Mutating a nanobody against a Pseudomonas aeruginosa protein

The target is a zonular occludens toxin domain-containing protein from Pseudomonas aeruginosa.

Target sequence: RVIITNVRGLTRERIFQVMPETPSSCDVINLDLEDLDDMEKMRTWFMWAPRGAFIIFDETQLIFLKSWREADLKRFDFPDGPEAAKASGRPMGWLDAWTRHRHFNWDIILTTPNIAYIRDDIRM

Starting nanobody, numbered sequentially along its chain: QVQLQESGGGLVQAGGSLRLSCAASGSIFRKSIFTWYRQAPGKQREWVATMVKEDISFYASSVEGRFTLSRDNAKNTVYLQMNSLKPEDTAVYYCNLLRKGLMYWGQGTQVTVSS

In silico complex, binder last:
Amino acid sequence: RVIITNVRGLTRERIFQVMPETPSSCDVINLDLEDLDDMEKMRTWFMWAPRGAFIIFDETQLIFLKSWREADLKRFDFPDGPEAAKASGRPMGWLDAWTRHRHFNWDIILTTPNIAYIRDDIRM
Amino acid sequence: QVQLQESGGGLVQAGGSLRLSCAASGSIFRKSIFTWYRQAPGKQREWVATMVKEDISFYASSVEGRFTLSRDNAKNTVYLQMNSLKPEDTAVYYCNLLRKGLMYWGQGTQVTVSS
């Protein structure tokens, strides 16, 4: 069980305090909003996160920019196309990741100061 | 020319150990996410383990406690130490590297665990 988050101070111990049924083998991966390489890892989370991961991202408007147009999202297409994505057990691209995340058993919590800052394609 | 090179596969009896290596060029090694996958004949490719940062790794439940990731920055190499091997671990093992939205794959190394 893997938790992927950018929330400071979110540790295994603190999660256990809030959700006591959390397994003792829960791994917490903390990514830093101010680190450029961590930002890239957050933006591409669905390309590397294991099945069943729990995604908890704060300040979502800084991670997934509302200004991105369809052409900008093509960078998230799985390399070598849809058959390679299927063979690797990965989404084909941006829209596939956000519309079919339950197929991969991902639980996703996104927070933002204002829901209007969040892209329509990930609000659902 | 080769971006990723796996090695260390072989034939081993159940209960044995192997260490797989994934060597990358220096230009793509730093700050990359490394993933090991495996594929048995007629089966879909299966996630095994991922190293997100130098000291942060996580594992599939089927291998947790038996497999360990590590790295040698001087050799630009990530290792998968596989202990307590089972026949079910028989597969071709692939190293995958993700950096800045680009994926690199090795050619694979065969691991065969006999009962």

All structures and binding effects here are computational predictions, not experimental measurements.

1. What's the likely effect of I33->N/V52->N/L98->F on the starting binder? A large loss in binding is predicted. These residues, in CDR1, CDR2 and CDR3 respectively, all pack against the target's W48. The variant has no reliable pose, perhaps because polar asparagines and a larger ring suit that nonpolar cluster poorly, though no single mutation can be blamed.

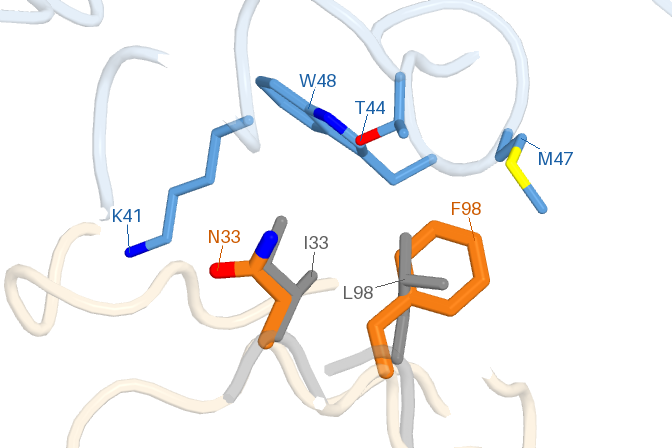
L98->F and I33->N, overlaid on the parent's pose, near target K41, T44, M47 and W48, with old side chains gray, new ones orange and target residues blue. The close-ups each come from a single predicted structure, whose polar contacts are dashed; the discussion ignores those that don't recur across predictions.

2. Would K100->T strengthen how the binder grips the target? No, predicted binding stays roughly where it was. The CDR3 lysine only grazes target E40, and threonine grazes E40 and R75. The positive charge seems to contribute little, and the parent stays.

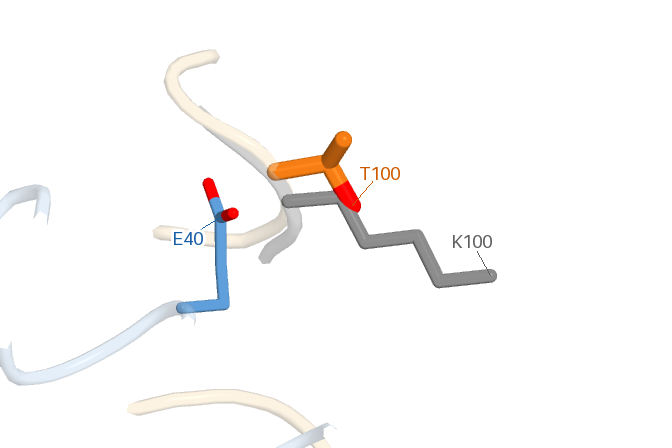
K100->T beside target E40.

3. What is the net effect on binding when the parent takes on T50->Y? A large predicted loss. This CDR2 threonine lightly touches target W48, and with tyrosine the binder finds no dependable placement. There may be too little room for an aromatic ring.

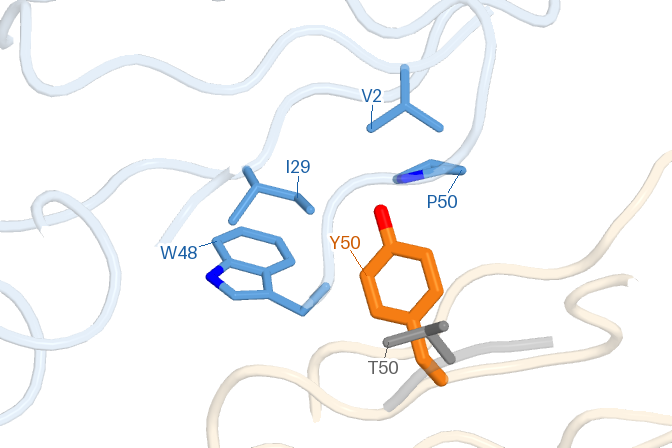
T50->Y with target V2, I29, W48 and P50.

4. What's the likely effect of V52->G/I56->V/R99->F? A steep drop in binding is expected. In CDR2, V52 packs against target I29 and W48, and I56 against I29, while R99 in CDR3 brushes target D37. The variant's pose is uncertain. Trimming two nonpolar side chains could hollow out the interface, but the loss of arginine's charge may also matter.

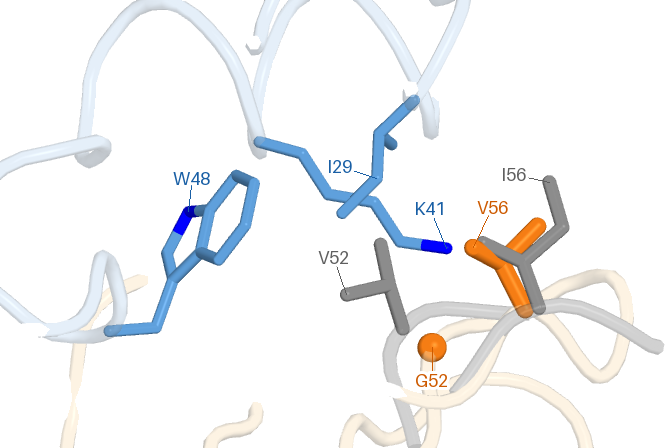
V52->G and I56->V, overlaid on the parent's pose, near target I29, K41 and W48.

5. Would I33->M/V52->W/F58->Y tighten the grip? No, it is predicted to weaken it greatly. All three original residues pack on target W48, with F58 in CDR2 also reaching V2, I29 and P50. No convincing complex emerges. A longer chain, a much bigger ring and an added hydroxyl may together crowd this patch.

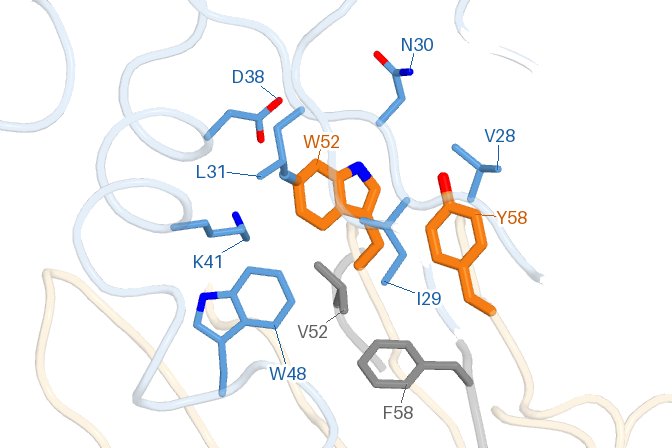
V52->W and F58->Y among target V28, I29, N30, L31, D38, K41 and W48.

6. What is the net effect of altering the parent with F58->I? A net gain in predicted binding. Isoleucine keeps phenylalanine's packing on target V2, I29 and P50, gives up W48 and picks up D27. A compact, branched side chain apparently fits these strand residues better than a flat ring. This variant becomes the parent.

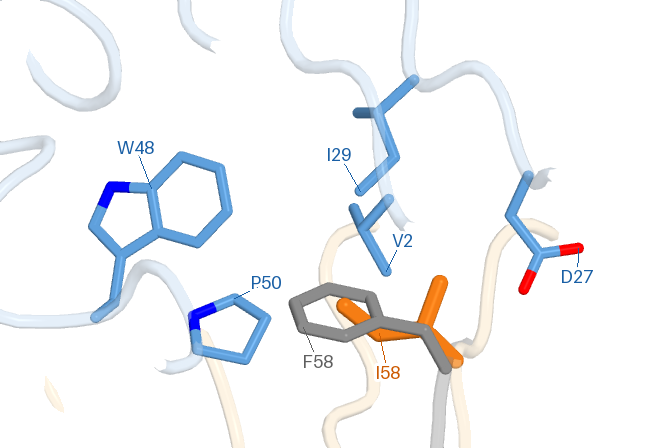
F58->I with target V2, D27, I29, W48 and P50.

7. What's the likely effect of I33->R? A large loss in computed binding. The CDR1 isoleucine rests against target K41 and W48, whereas the arginine variant cannot be placed with confidence. Arginine would bring a positive charge next to the lysine and disturb nonpolar packing, either of which could explain the loss.

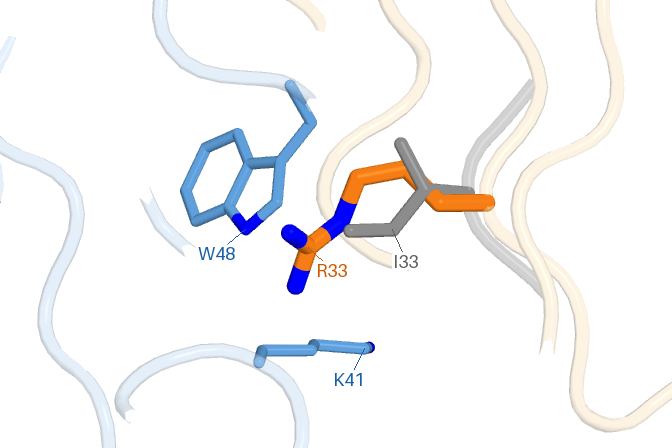
I33->R, overlaid on the parent's pose, near target K41 and W48.

8. Would K100->N strengthen the binder's hold? No, computed binding hardly moves. In the current parent the lysine packs on target E40, while asparagine only skims E40 and R75. As with threonine, a shorter, neutral side chain seems tolerable, but it is not carried forward.

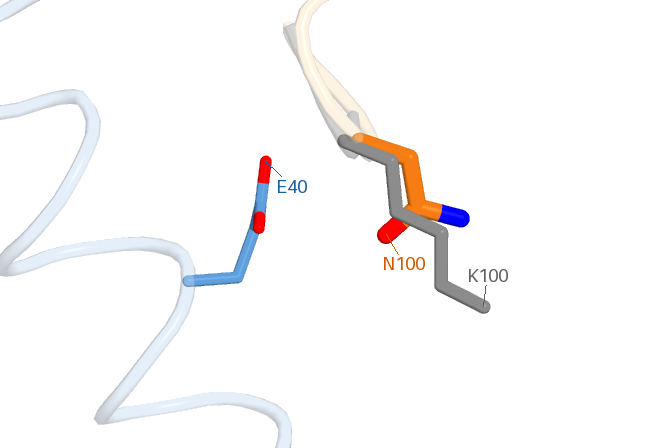
K100->N beside target E40.

9. What does M103->L do to binding overall? It brings a net predicted loss. Both side chains at this CDR3 position pack on target M47, F78 and P79, so the contacts do not explain the difference. Methionine's flexible, unbranched chain may simply follow the surface better, and it stays.

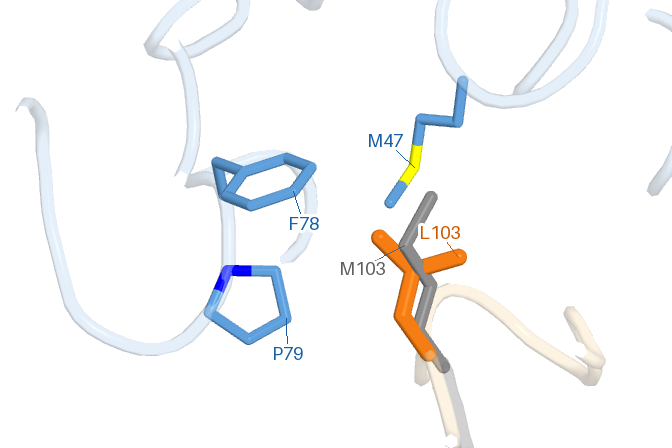
M103->L against target M47, F78 and P79.

10. What's the likely effect of K31->Y? No real change is predicted. The CDR1 lysine packs on target D37 and forms a salt bridge with it, while tyrosine keeps only the packing. The bridge may be worth little, or the ring may compensate for it. The parent keeps its lysine.

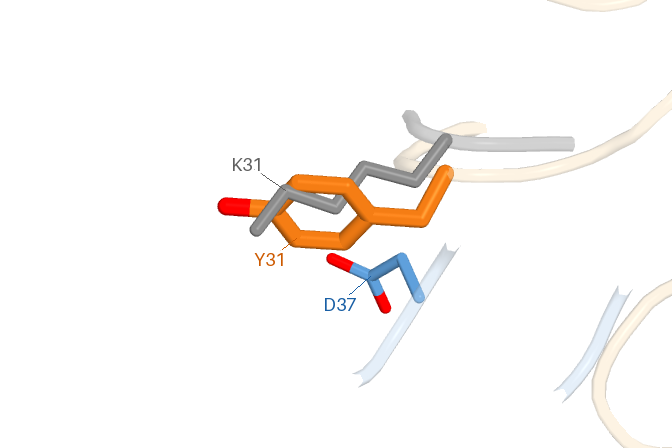
K31->Y beside target D37.

11. Would I56->F improve the grip? No, the modelled grip is far weaker. In this parent I56 makes only slight contact with target I29. Phenylalanine grazes target V28 instead, and the binder's I58 loses its packing on D27. The larger ring may push CDR2 out of position along the target's strand.

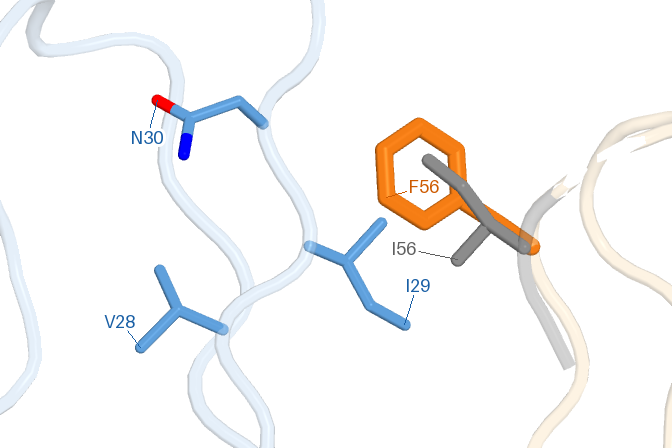
I56->F with target V28, I29 and N30.

12. What is the net effect of V52->G on its own? A large net loss in predicted binding. Valine packs between target I29 and W48 and has a backbone hydrogen bond with K41. With glycine there is no trustworthy pose, probably because the packing disappears and the loop loosens. This mutation could by itself account for round 4.

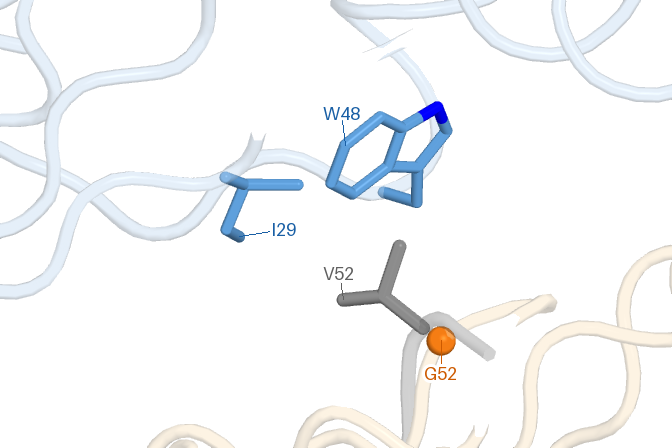
V52->G, overlaid on the parent's pose, near target I29 and W48.

13. What's the likely effect of V52->W/K53->N/G101->L? Binding is predicted to be much weaker. Besides enlarging V52, this removes the salt bridge between K53 in CDR2 and target D38. It also adds bulk where G101 in CDR3 skims target E40, T44, M47 and P79. The variant has no well-defined pose, and crowding cannot be separated from the lost charge.

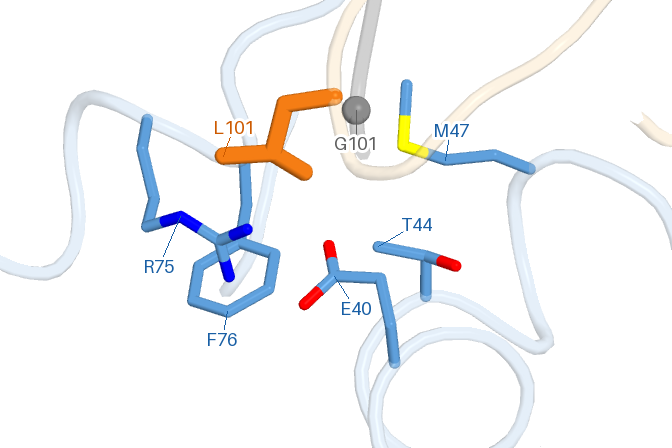
G101->L, overlaid on the parent's pose, near target E40, T44, M47, R75 and F76.

14. Would I28->V/D55->N/I56->V strengthen the grip? Yes, it is predicted to. Positions 28 in CDR1 and 55 in CDR2 make no lasting target contact before or after. V56 packs on target I29, which isoleucine only brushed, and the binder's K53 gains a hydrogen bond to the backbone of target N30. A smaller side chain and one less negative charge may let CDR2 settle closer, though this round cannot apportion the credit. All three mutations pass into the new parent.

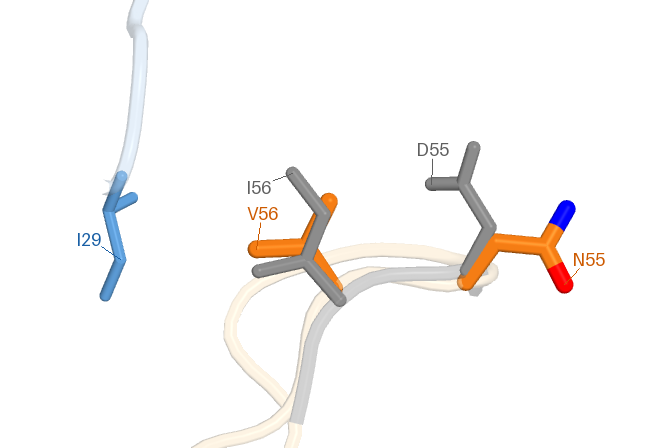
I56->V and D55->N near target I29.

15. What is the net effect of giving the parent I33->P/I58->A/R99->G? A heavy predicted loss. In the parent, I33 packs on target K41 and W48, I58 covers V2, D27, I29 and P50, and R99 now forms a salt bridge with D37. The variant's placement is unreliable. Lost packing, lost charge and changes in loop shape from proline and glycine could all contribute.

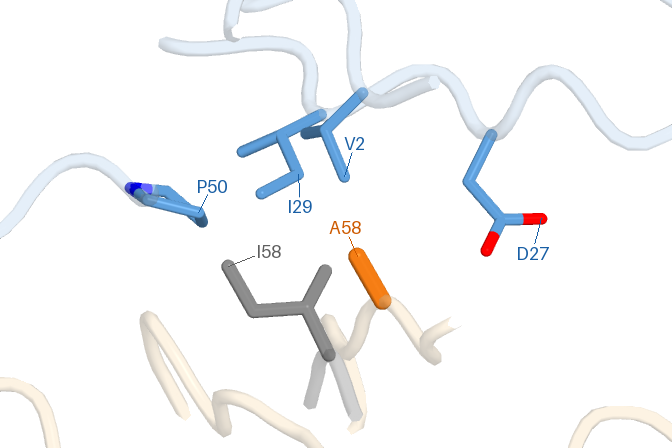
I58->A with target V2, D27, I29 and P50.

16. What's the likely effect of V52->W alone? A large loss in binding is expected. Valine's packing on target I29 and W48 and its backbone bond with K41 give way to an uncertain pose. Tryptophan is probably too big for the site, which could also explain rounds 5 and 13. Taken with the glycine result, this suggests a narrow size preference.

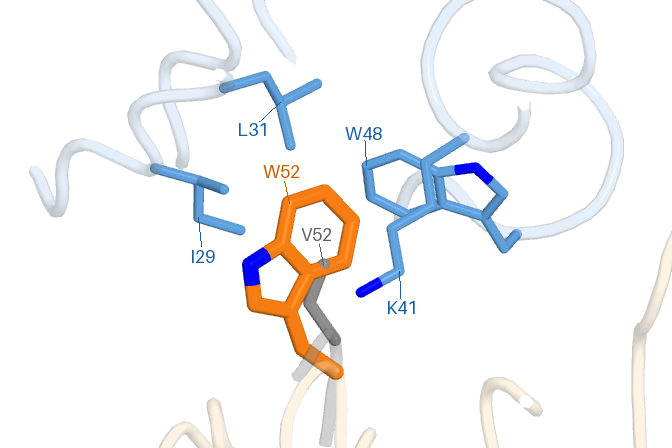
V52->W among target I29, L31, K41 and W48.

17. Would G101->A strengthen how the binder grips the target? Yes, it strengthens predicted binding. Glycine only skims target E40, T44, M47, R75 and P79, while alanine packs on M47 and R75. Its methyl group plausibly fills a small gap and may steady CDR3. The mutation is kept.

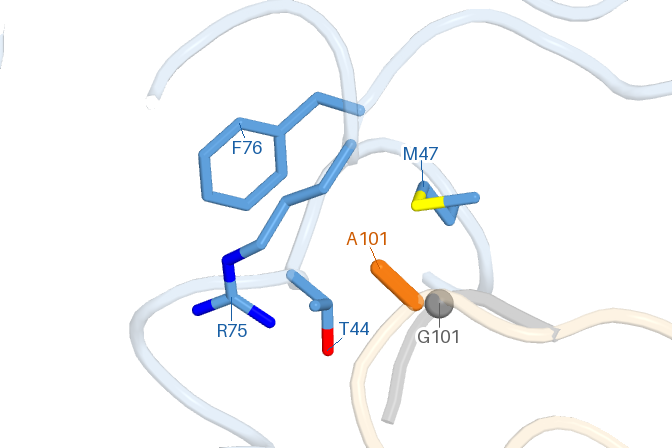
G101->A with target T44, M47, R75 and F76.

The best design overall is the round 17 variant, carrying I28->V/D55->N/I56->V/F58->I/G101->A. It is predicted to bind far better than the starting nanobody, with a confidently modelled interface.

Final sequence: QVQLQESGGGLVQAGGSLRLSCAASGSVFRKSIFTWYRQAPGKQREWVATMVKENVSIYASSVEGRFTLSRDNAKNTVYLQMNSLKPEDTAVYYCNLLRKALMYWGQGTQVTVSS

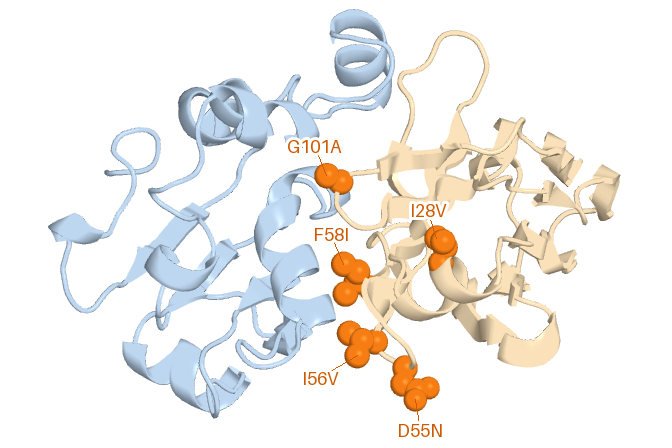
The whole final complex, with the target pale blue, the binder pale orange and side chains that differ from the start as orange spheres.

What does this target want from a binder? The predictions favor closely fitted nonpolar side chains around its I29, M47 and W48. On the binder, that means isoleucine at 33, valine at 52 and isoleucine at 58, with alanine at 101 and methionine at 103 against the target's M47. L98 and V56 join this packing, although neither is tested alone.

Around that core, the binder's K53 pairs with target D38 and bonds to the N30 backbone. The framework contributes too: Y37 and R45 form hydrogen bonds with target R90 and S88 respectively, while W47 packs on target P50 and W105 on S88. Lysine appears optional at binder positions 31 and 100.

The predictions argue against glycine at binder position 52, arginine at 33 and leucine at 103. Above all, they disfavor large rings in CDR2, where tyrosine at 50, tryptophan at 52 and phenylalanine at 56 each sharply reduce computed binding, and isoleucine does better than phenylalanine at 58.